# Editing a nanobody against a Seven-in-absentia TRAF-like domain

The target was a Seven-in-absentia protein TRAF-like domain-containing protein from Mesangiospermae.

Target sequence: MVFNCFGRQFCLHFEAFQLGMAPSYMAFLRFMGDDNEAKKFSYSLEVGGNGRKLIWQGIPRSIRDGHRKVRDSQDGAGLIIQRSLALYFSGGYRQELKLRVTGRILKEE

Starting nanobody, numbered sequentially along the chain: QLQLVESGGGLVQAGGSMRLSCAASRNVINMIVGWHRQAPGKQRELVAKIILSQIFYADSVKGRFTISRDNTKNTVYLQMNSLKVEDTAVYYCAAHDFAEDRRYWGQGTQVTVSS

Folding the sequences together gives this model.
């Protein structure tokens, strides 16, 4: 999903992976430009349901960064949601995933 | 709401060091906090920012400046080493609260690096 903000383009990524024994998802924002420009922005992501929410904040990664490098970051590459919690936010006992991820982008000056 | 007060600026010789502090009137742990600077006749530029465990430095200060924070004191620091004349600017502390979608600025502190 692509967002247009501040005259620039950002892409929301949503990826499945295993975190140890736990199937999980990661949501993060990429920036359609170079690293130096990307670092001028900050963002927050929020996901929730059933009266609870998760919030993550970070710096968008340039589209020029390797996809694996973004996922392998030790400083947190994005909002990580275990599948069990994602299903809880989606209304409980169904195996269908229905998540609403919302976000805000700030341009640093 | 939120007040930011910078301190620690002043006059220093090139090659010297200086530590800036930004005291926040309340907890900023869930905010983007950082330092910006504006040299005479230039646009304000981001120097460093910290979001949770993520830290960014402008290329012009990388390796010389270190941002840190002490959440028990609601204080953000900028350690500036190996100062250059081109680091001369007013330094502003900034914090952004995504929950309010609001950005707060300090009044700034002057840093002057003489040769």
């Amino acid at each position: 999903m692509v967002f247009n903000c501040f005259g620039r383009q950002f892409c929301l990524h949503f990826e499945a992976f295993q975190l140890g024994m736990a199937p999980s998802y990661m949501a993060f924002l990429r920036f359609m430009g170079d690293d130096n420009e990307a670092k001028k922005f900050s963002y927050s992501l929020e996901v929730g349901g059933n009266g609870r929410k998760l919030i993550w904040q970070g710096i968008p990664r340039s589209i020029r960064d390797g996809h694996r490098k973004v996922r392998d970051s030790q400083d947190g590459a994005g909002l990580i949601i275990q599948r069990s919690l994602a299903l809880y936010f989606s209304g409980g006992y169904r195996q269908e995933l229905k998540l609403r991820v919302t976000g805000r982008i700030l341009k640093e000056e | 709401q939120l007040q930011l007060v910078e301190s620690g600026g002043g006059l220093v010789q090139a090659g010297g060091s200086m530590r800036l502090s930004c005291a926040a009137s309340r907890n900023v742990i869930n905010m983007i906090v950082g330092w910006h600077r504006q040299a005479p006749g230039k646009q304000r530029e981001l120097v460093a920012k910290i979001i949770l465990s993520q830290i960014f430095y402008a290329d012009s200060v990388k390796g010389r400046f270190t941002i840190s924070r002490d959440n028990t004191k609601n204080t953000v620091y900028l350690q500036m080493n190996s100062l250059k004349v081109e680091d001369t600017a007013v330094y502003y502390c900034a914090a952004h609260d995504f929950a309010e979608d609001r950005r707060y600025w300090g009044q700034g502190t002057q840093v002057t690096v003489s040769s």

All structures and binding changes described here were predicted by computation, not observed in experiments.

## 1. I51Y and F56Q

The first variant combined I51Y and F56Q in CDR2 and was expected to reduce affinity. In the starting design, Ile51 lay against the target's Gln57 and Gly58, and Phe56 against its helical Lys39. The variant could not be placed reliably, so contacts could not explain the loss. The starting design remained the current lead.

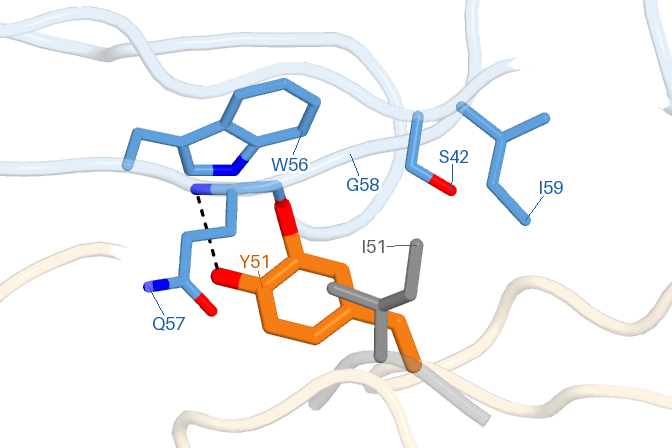
The I51Y edit, with the old side chain gray, the new one orange, and target Ser42 and Trp56 to Ile59 blue. In every panel, a dashed line is a polar contact in that particular model; the text follows the consensus of the predictions, so the two can differ.

## 2. I51S and Q54Y

Pairing I51S with Q54Y left predicted affinity about the same, and neither edit was kept. Ser51 held on to target Gln57 but lost Gly58. Gln54 had hydrogen-bonded to the backbone of target Gln57 and Ile59, whereas Tyr54 bonded to target Ser42. The binder's Ser53 picked up the Gln57 bond, while its Lys49 lost bonds to the target backbone at Lys39 and Phe41. These gains and losses apparently cancelled.

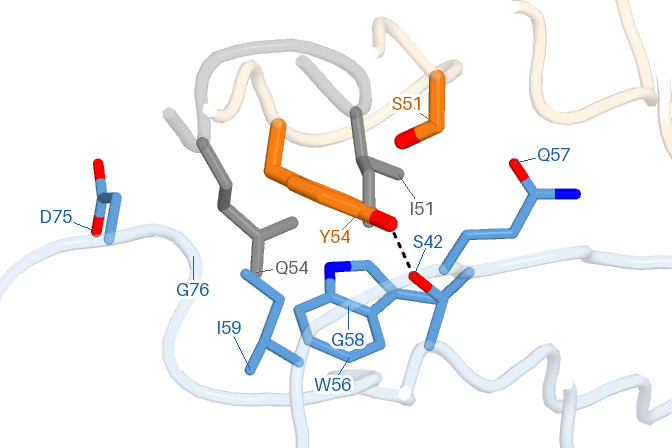
Q54Y and I51S beside target Ser42, Trp56 to Ile59, Asp75 and Gly76.

## 3. I51V

I51V alone gave a predicted gain and became the current lead. Although smaller than isoleucine, valine kept the contacts with target Gln57 and Gly58 and added Ile59, while the binder's Gln54 left target Trp56. The shorter hydrophobic side chain may have let CDR2 settle more comfortably against this strand.

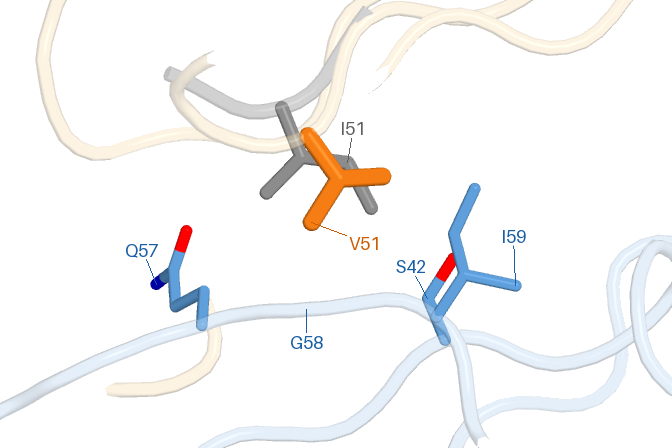
I51V with target Ser42, Gln57, Gly58 and Ile59.

## 4. N30L and F56A

With N30L and F56A, the modelled interface improved, and both edits were carried forward. Position 30 in CDR1 bonded to target Gln57 through its backbone, so leucine preserved that link. Phe56 had rested on target Lys39 and Ile59, which alanine only grazed. Elsewhere, the binder's Ile32 gained target Leu106 and its Phe98 lost target Gln57. The ring at position 56 seemed dispensable, although the gain could not be assigned to either edit.

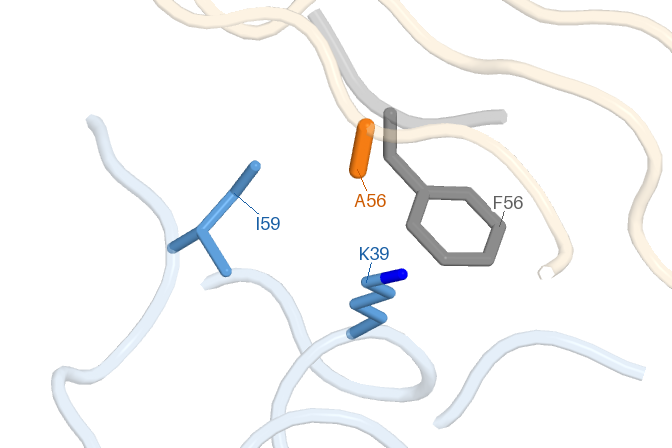
F56A next to target Lys39 and Ile59.

## 5. L52F

The calculation was indifferent to L52F, so leucine stayed. Leu52 in CDR2 already covered target Trp56 and Gln57, and phenylalanine extended that patch to target Ile55. Other small contacts appeared, but the binder's Ile32 lost target Leu106. The larger footprint brought no evident net benefit.

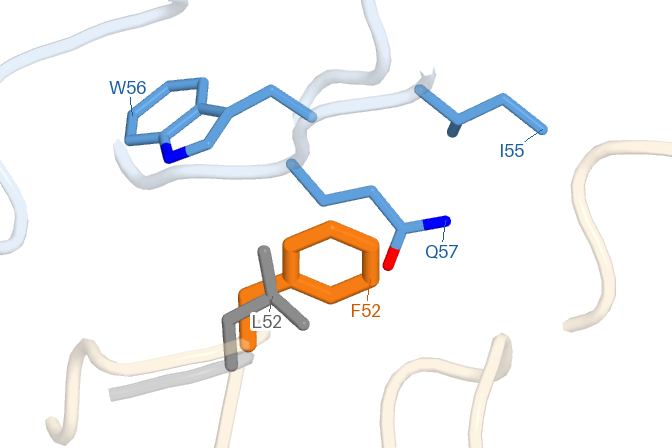
L52F alongside target Ile55, Trp56 and Gln57.

## 6. I32Y and L52V

Together, I32Y and L52V produced a large predicted loss and were discarded. Ile32 in CDR1 had sat against target Ser42 and Leu106, and Leu52 against target Trp56 and Gln57. Tyrosine may have been too bulky for the first site, or valine too short for the second, but there was no dependable model of the complex to check either idea.

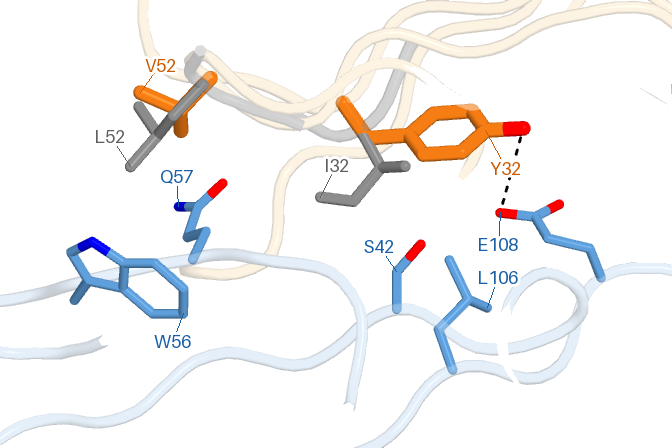
I32Y and L52V among target Ser42, Trp56, Gln57, Leu106 and Glu108.

## 7. V51I

The reversion V51I was disfavored by the calculation, and the current lead kept valine. Isoleucine retained target Gln57, Gly58 and Ile59 and added Ser42, while the binder's Gln54 and Phe98 regained target Trp56 and Gln57, respectively. These added contacts did not explain the loss, but valine had now outperformed isoleucine in two backgrounds.

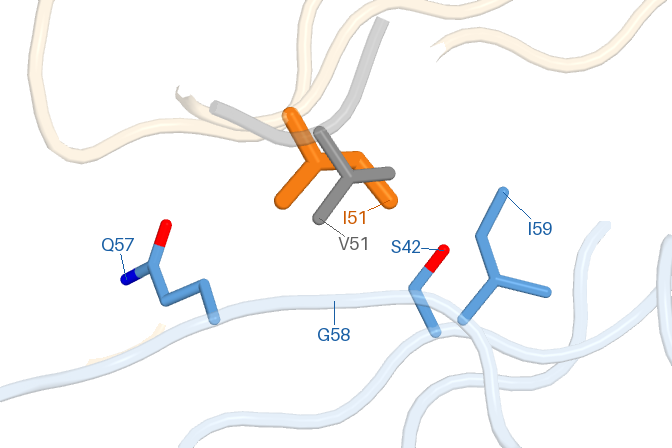
V51I facing target Ser42 and Gln57 to Ile59.

## 8. I32V and S53R

The variant carrying I32V and S53R was expected to enhance affinity and became the current lead. Val32 kept isoleucine's contacts with target Ser42 and Leu106. Ser53 in CDR2 had lacked a stable partner, whereas arginine reached Asp75 in a target loop and formed a salt bridge. The binder's Val51 also gained target Ser42, and its Phe98 target Gln57. The charge pair was a plausible contributor, but neither edit was tested alone.

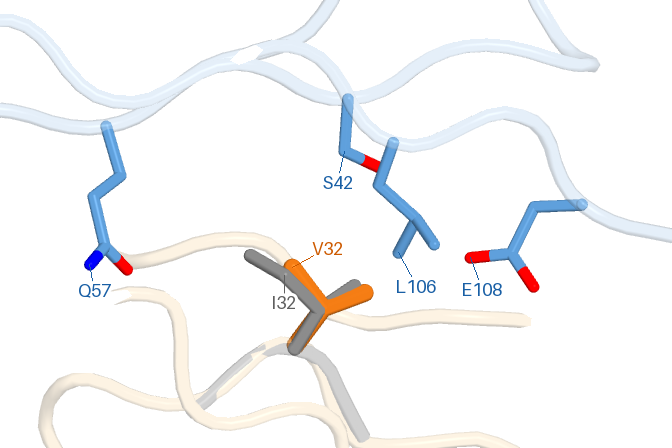
I32V near target Ser42, Gln57, Leu106 and Glu108.

## 9. I55V

I55V made no appreciable difference to predicted affinity and was not adopted. Either side chain at this CDR2 position merely brushed target Ile59, suggesting a peripheral role. Further away, the binder's Leu30 gained contact with target Gln57, and its Lys49 lost a salt bridge to target Glu108.

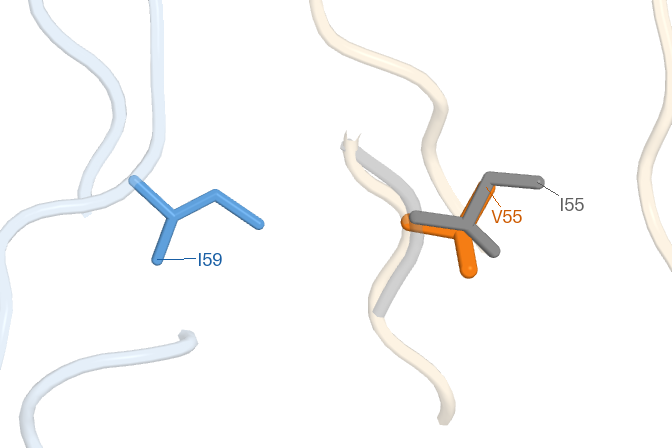
I55V and target Ile59.

## 10. V32G

The modelled interface deteriorated sharply with V32G, so valine was retained. Glycine gave up the contacts with target Ser42 and Leu106, and Phe98 in CDR3 also lost its packing against target Arg104 and Ile105. Val32 probably both filled space at the interface and supported CDR3. Glycine's flexibility may have added to the cost.

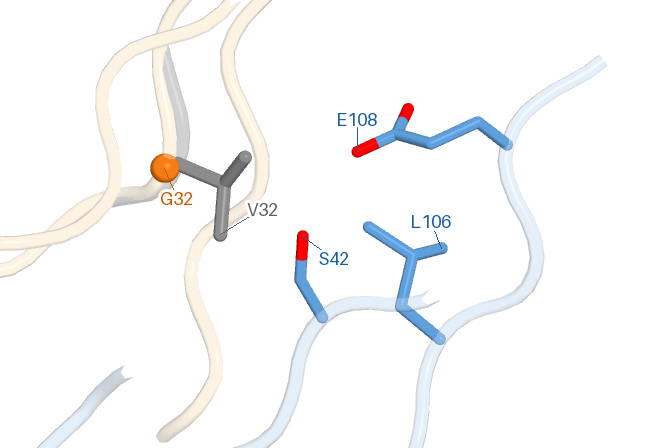
V32G with target Ser42, Leu106 and Glu108.

## 11. L30V and R103A

L30V with R103A brought a predicted loss, leaving the current lead unchanged. Val30 preserved the backbone hydrogen bond to target Gln57. In CDR3, alanine removed Arg103's salt bridge to target Glu108, which also lost its salt bridge with binder Lys49 and its contact with binder Leu46. Val32 slipped off target Leu106 as well. Disruption around the glutamate seemed the likelier cause, though the edits were not separated.

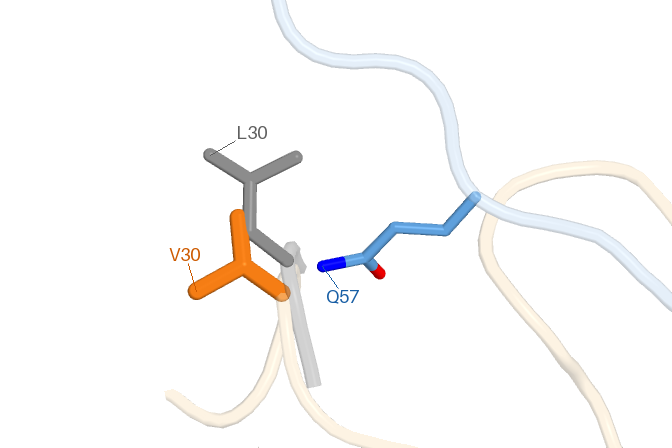
L30V beside target Gln57.

## 12. V51T and Y57V

Combining V51T and Y57V was expected to reduce affinity, and the pair was dropped. Thr51 made a hydrogen bond to the backbone of target Gln57 but lost valine's contacts with target Ser42 and Ile59. Binder position 57 bonded to target Lys39 through its backbone with either side chain. New contacts from the binder's Leu52 and Arg53 did not rescue the variant. Burying a hydroxyl may have cost more than its bond returned, or the tyrosine ring may have helped shape CDR2.

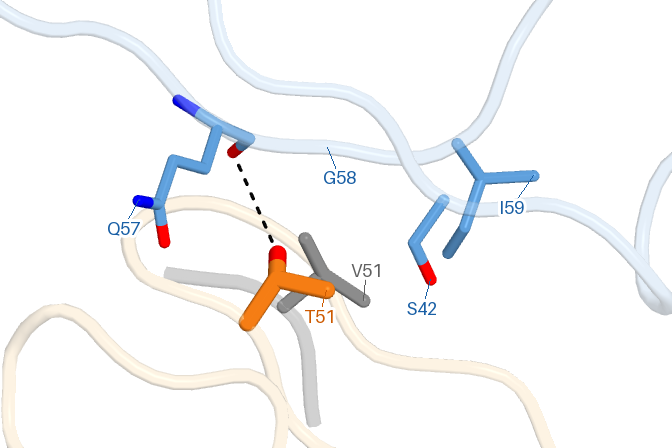
V51T against target Ser42, Gln57, Gly58 and Ile59.

## 13. Q54S and F98N

Q54S and F98N together were strongly disfavored by the calculation and were not kept. In the current lead, Gln54 bonded to the backbone of target Ile59 and Gly76. Phe98 spread across the target's strands, touching Ser42 to Ser44, Gln57 and Arg104 to Leu106. No trustworthy binding geometry emerged for the variant, but serine would probably lack glutamine's reach, and asparagine offered no comparable nonpolar face.

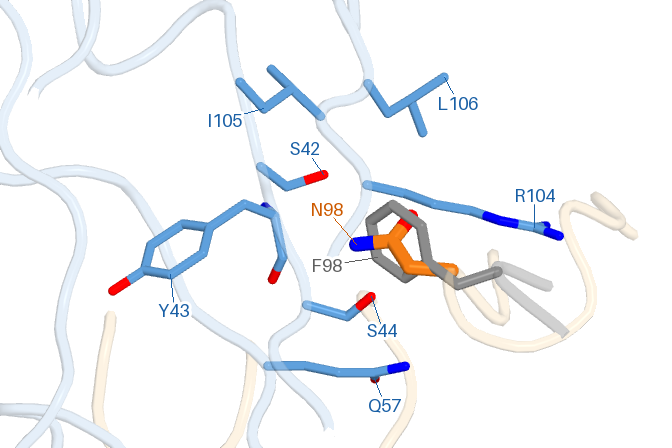
F98N with target Ser42 to Ser44, Gln57 and Arg104 to Leu106.

## 14. A56V

Predicted affinity was essentially unchanged by A56V, and alanine remained. Valine kept the contact with target Lys39 and added Ile59. However, the binder's Lys49 lost that same isoleucine, and its Tyr57 lost the backbone bond to target Lys39. This looked like an even trade.

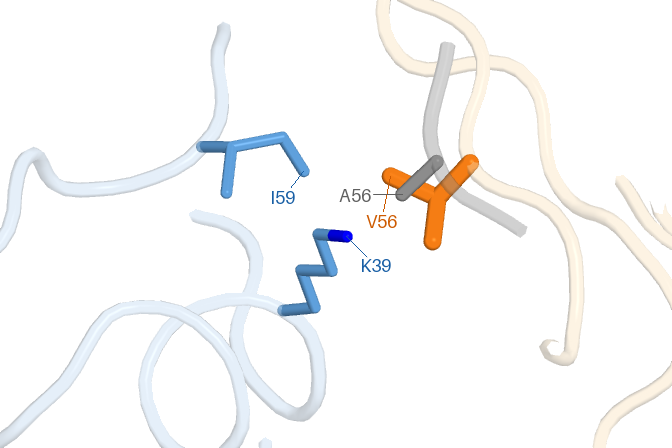
A56V near target Lys39 and Ile59.

## 15. L52M

L52M was neutral in the calculation and was set aside. Methionine lay on target Trp56 and Gln57 just as leucine had, and the binder's Gln54 gained contact with the tryptophan. Taken with L52F, this suggested a site tolerant of various sizeable hydrophobic side chains.

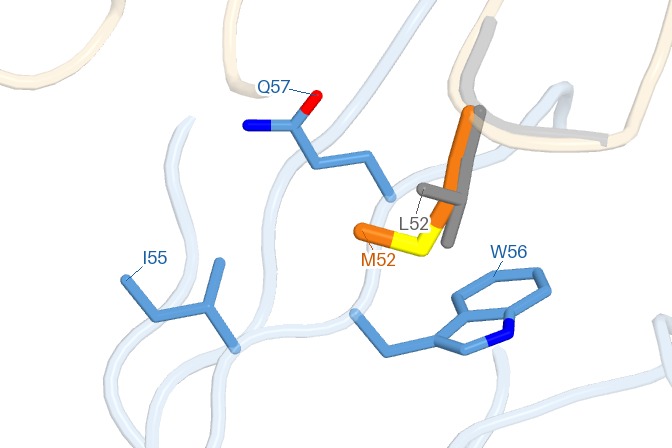
L52M next to target Ile55, Trp56 and Gln57.

## 16. V51T and D101T

When V51T was paired with D101T, the predicted loss was large, and the current lead stood. Val51 had contacted target Ser42 and Gln57 to Ile59, while Asp101 in CDR3 only skimmed target Arg104. The variant's placement was too uncertain to interpret. Both Thr51 variants had fared poorly, which cast suspicion on threonine, but Asp101 might also have mattered through its charge or the loop's shape.

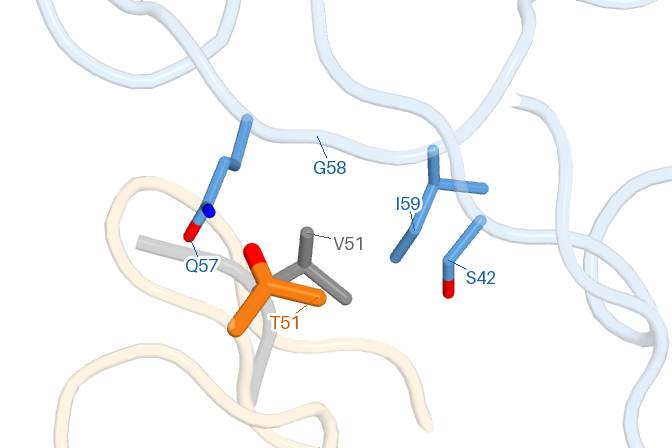
V51T amid target Ser42 and Gln57 to Ile59.

## 17. R53Y and F98I

With R53Y and F98I, the modelled interface deteriorated, and neither edit was retained. Uncharged Tyr53 could not form the salt bridge to target Asp75 and scarcely met it. Ile98 kept much of phenylalanine's footprint but lost target Gln57, Ile105 and the backbone hydrogen bond to Arg104. The binder's Arg103 also swapped its salt bridge with target Glu108 for a bond to the backbone of target Lys107. Either edit could have been responsible.

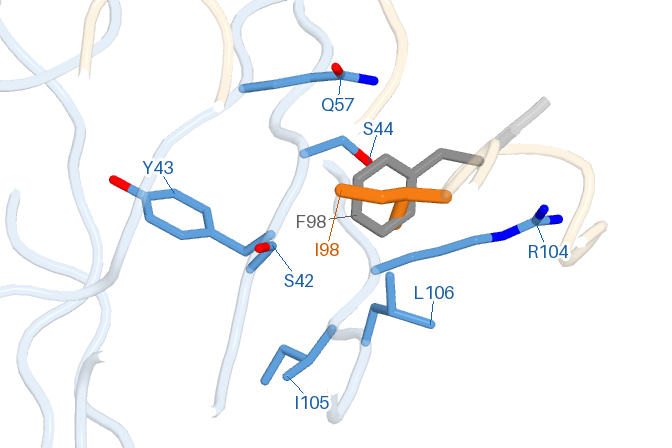
F98I over target Ser42 to Ser44, Gln57 and Arg104 to Leu106.

## The resulting design

The best design was variant 8, which carried N30L, I32V, I51V, S53R and F56A. It represented a large predicted gain over the start, and its interface was modelled with moderate confidence.

Final sequence: QLQLVESGGGLVQAGGSMRLSCAASRNVILMVVGWHRQAPGKQRELVAKIVLRQIAYADSVKGRFTISRDNTKNTVYLQMNSLKVEDTAVYYCAAHDFAEDRRYWGQGTQVTVSS

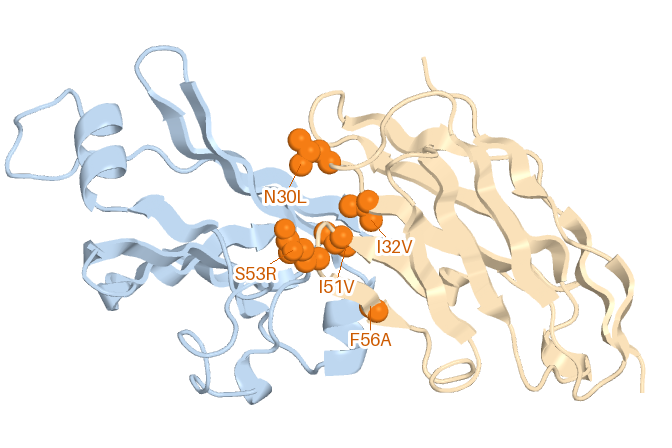
The whole final complex, with the target pale blue, the binder pale orange, and side chains that differ from the start as orange spheres.

## What this target wants from a binder

The predictions favored a close hydrophobic fit to the target's strands. On the binder, that meant a broad aromatic side chain at position 98 and compact, branched ones at 32 and 51. Single edits gave the firmest evidence: valine was preferred to isoleucine at 51 and strongly preferred to glycine at 32. Position 52 accepted leucine, methionine or phenylalanine, and alanine or valine sufficed at 56.

Around that core, the favored design met the target's acidic loop residues with positive charge, placing Arg53 at target Asp75, and Lys49 and Arg103 at target Glu108. The binder's Lys49 and Gln54 also hydrogen-bonded to the target backbone.

The calculation disfavored variants with tyrosine at binder position 32 or 51, threonine at 51, or replacements of Phe98, Arg53 or Arg103, although each of these came with a second edit. Extra contacts alone were a poor guide to predicted affinity.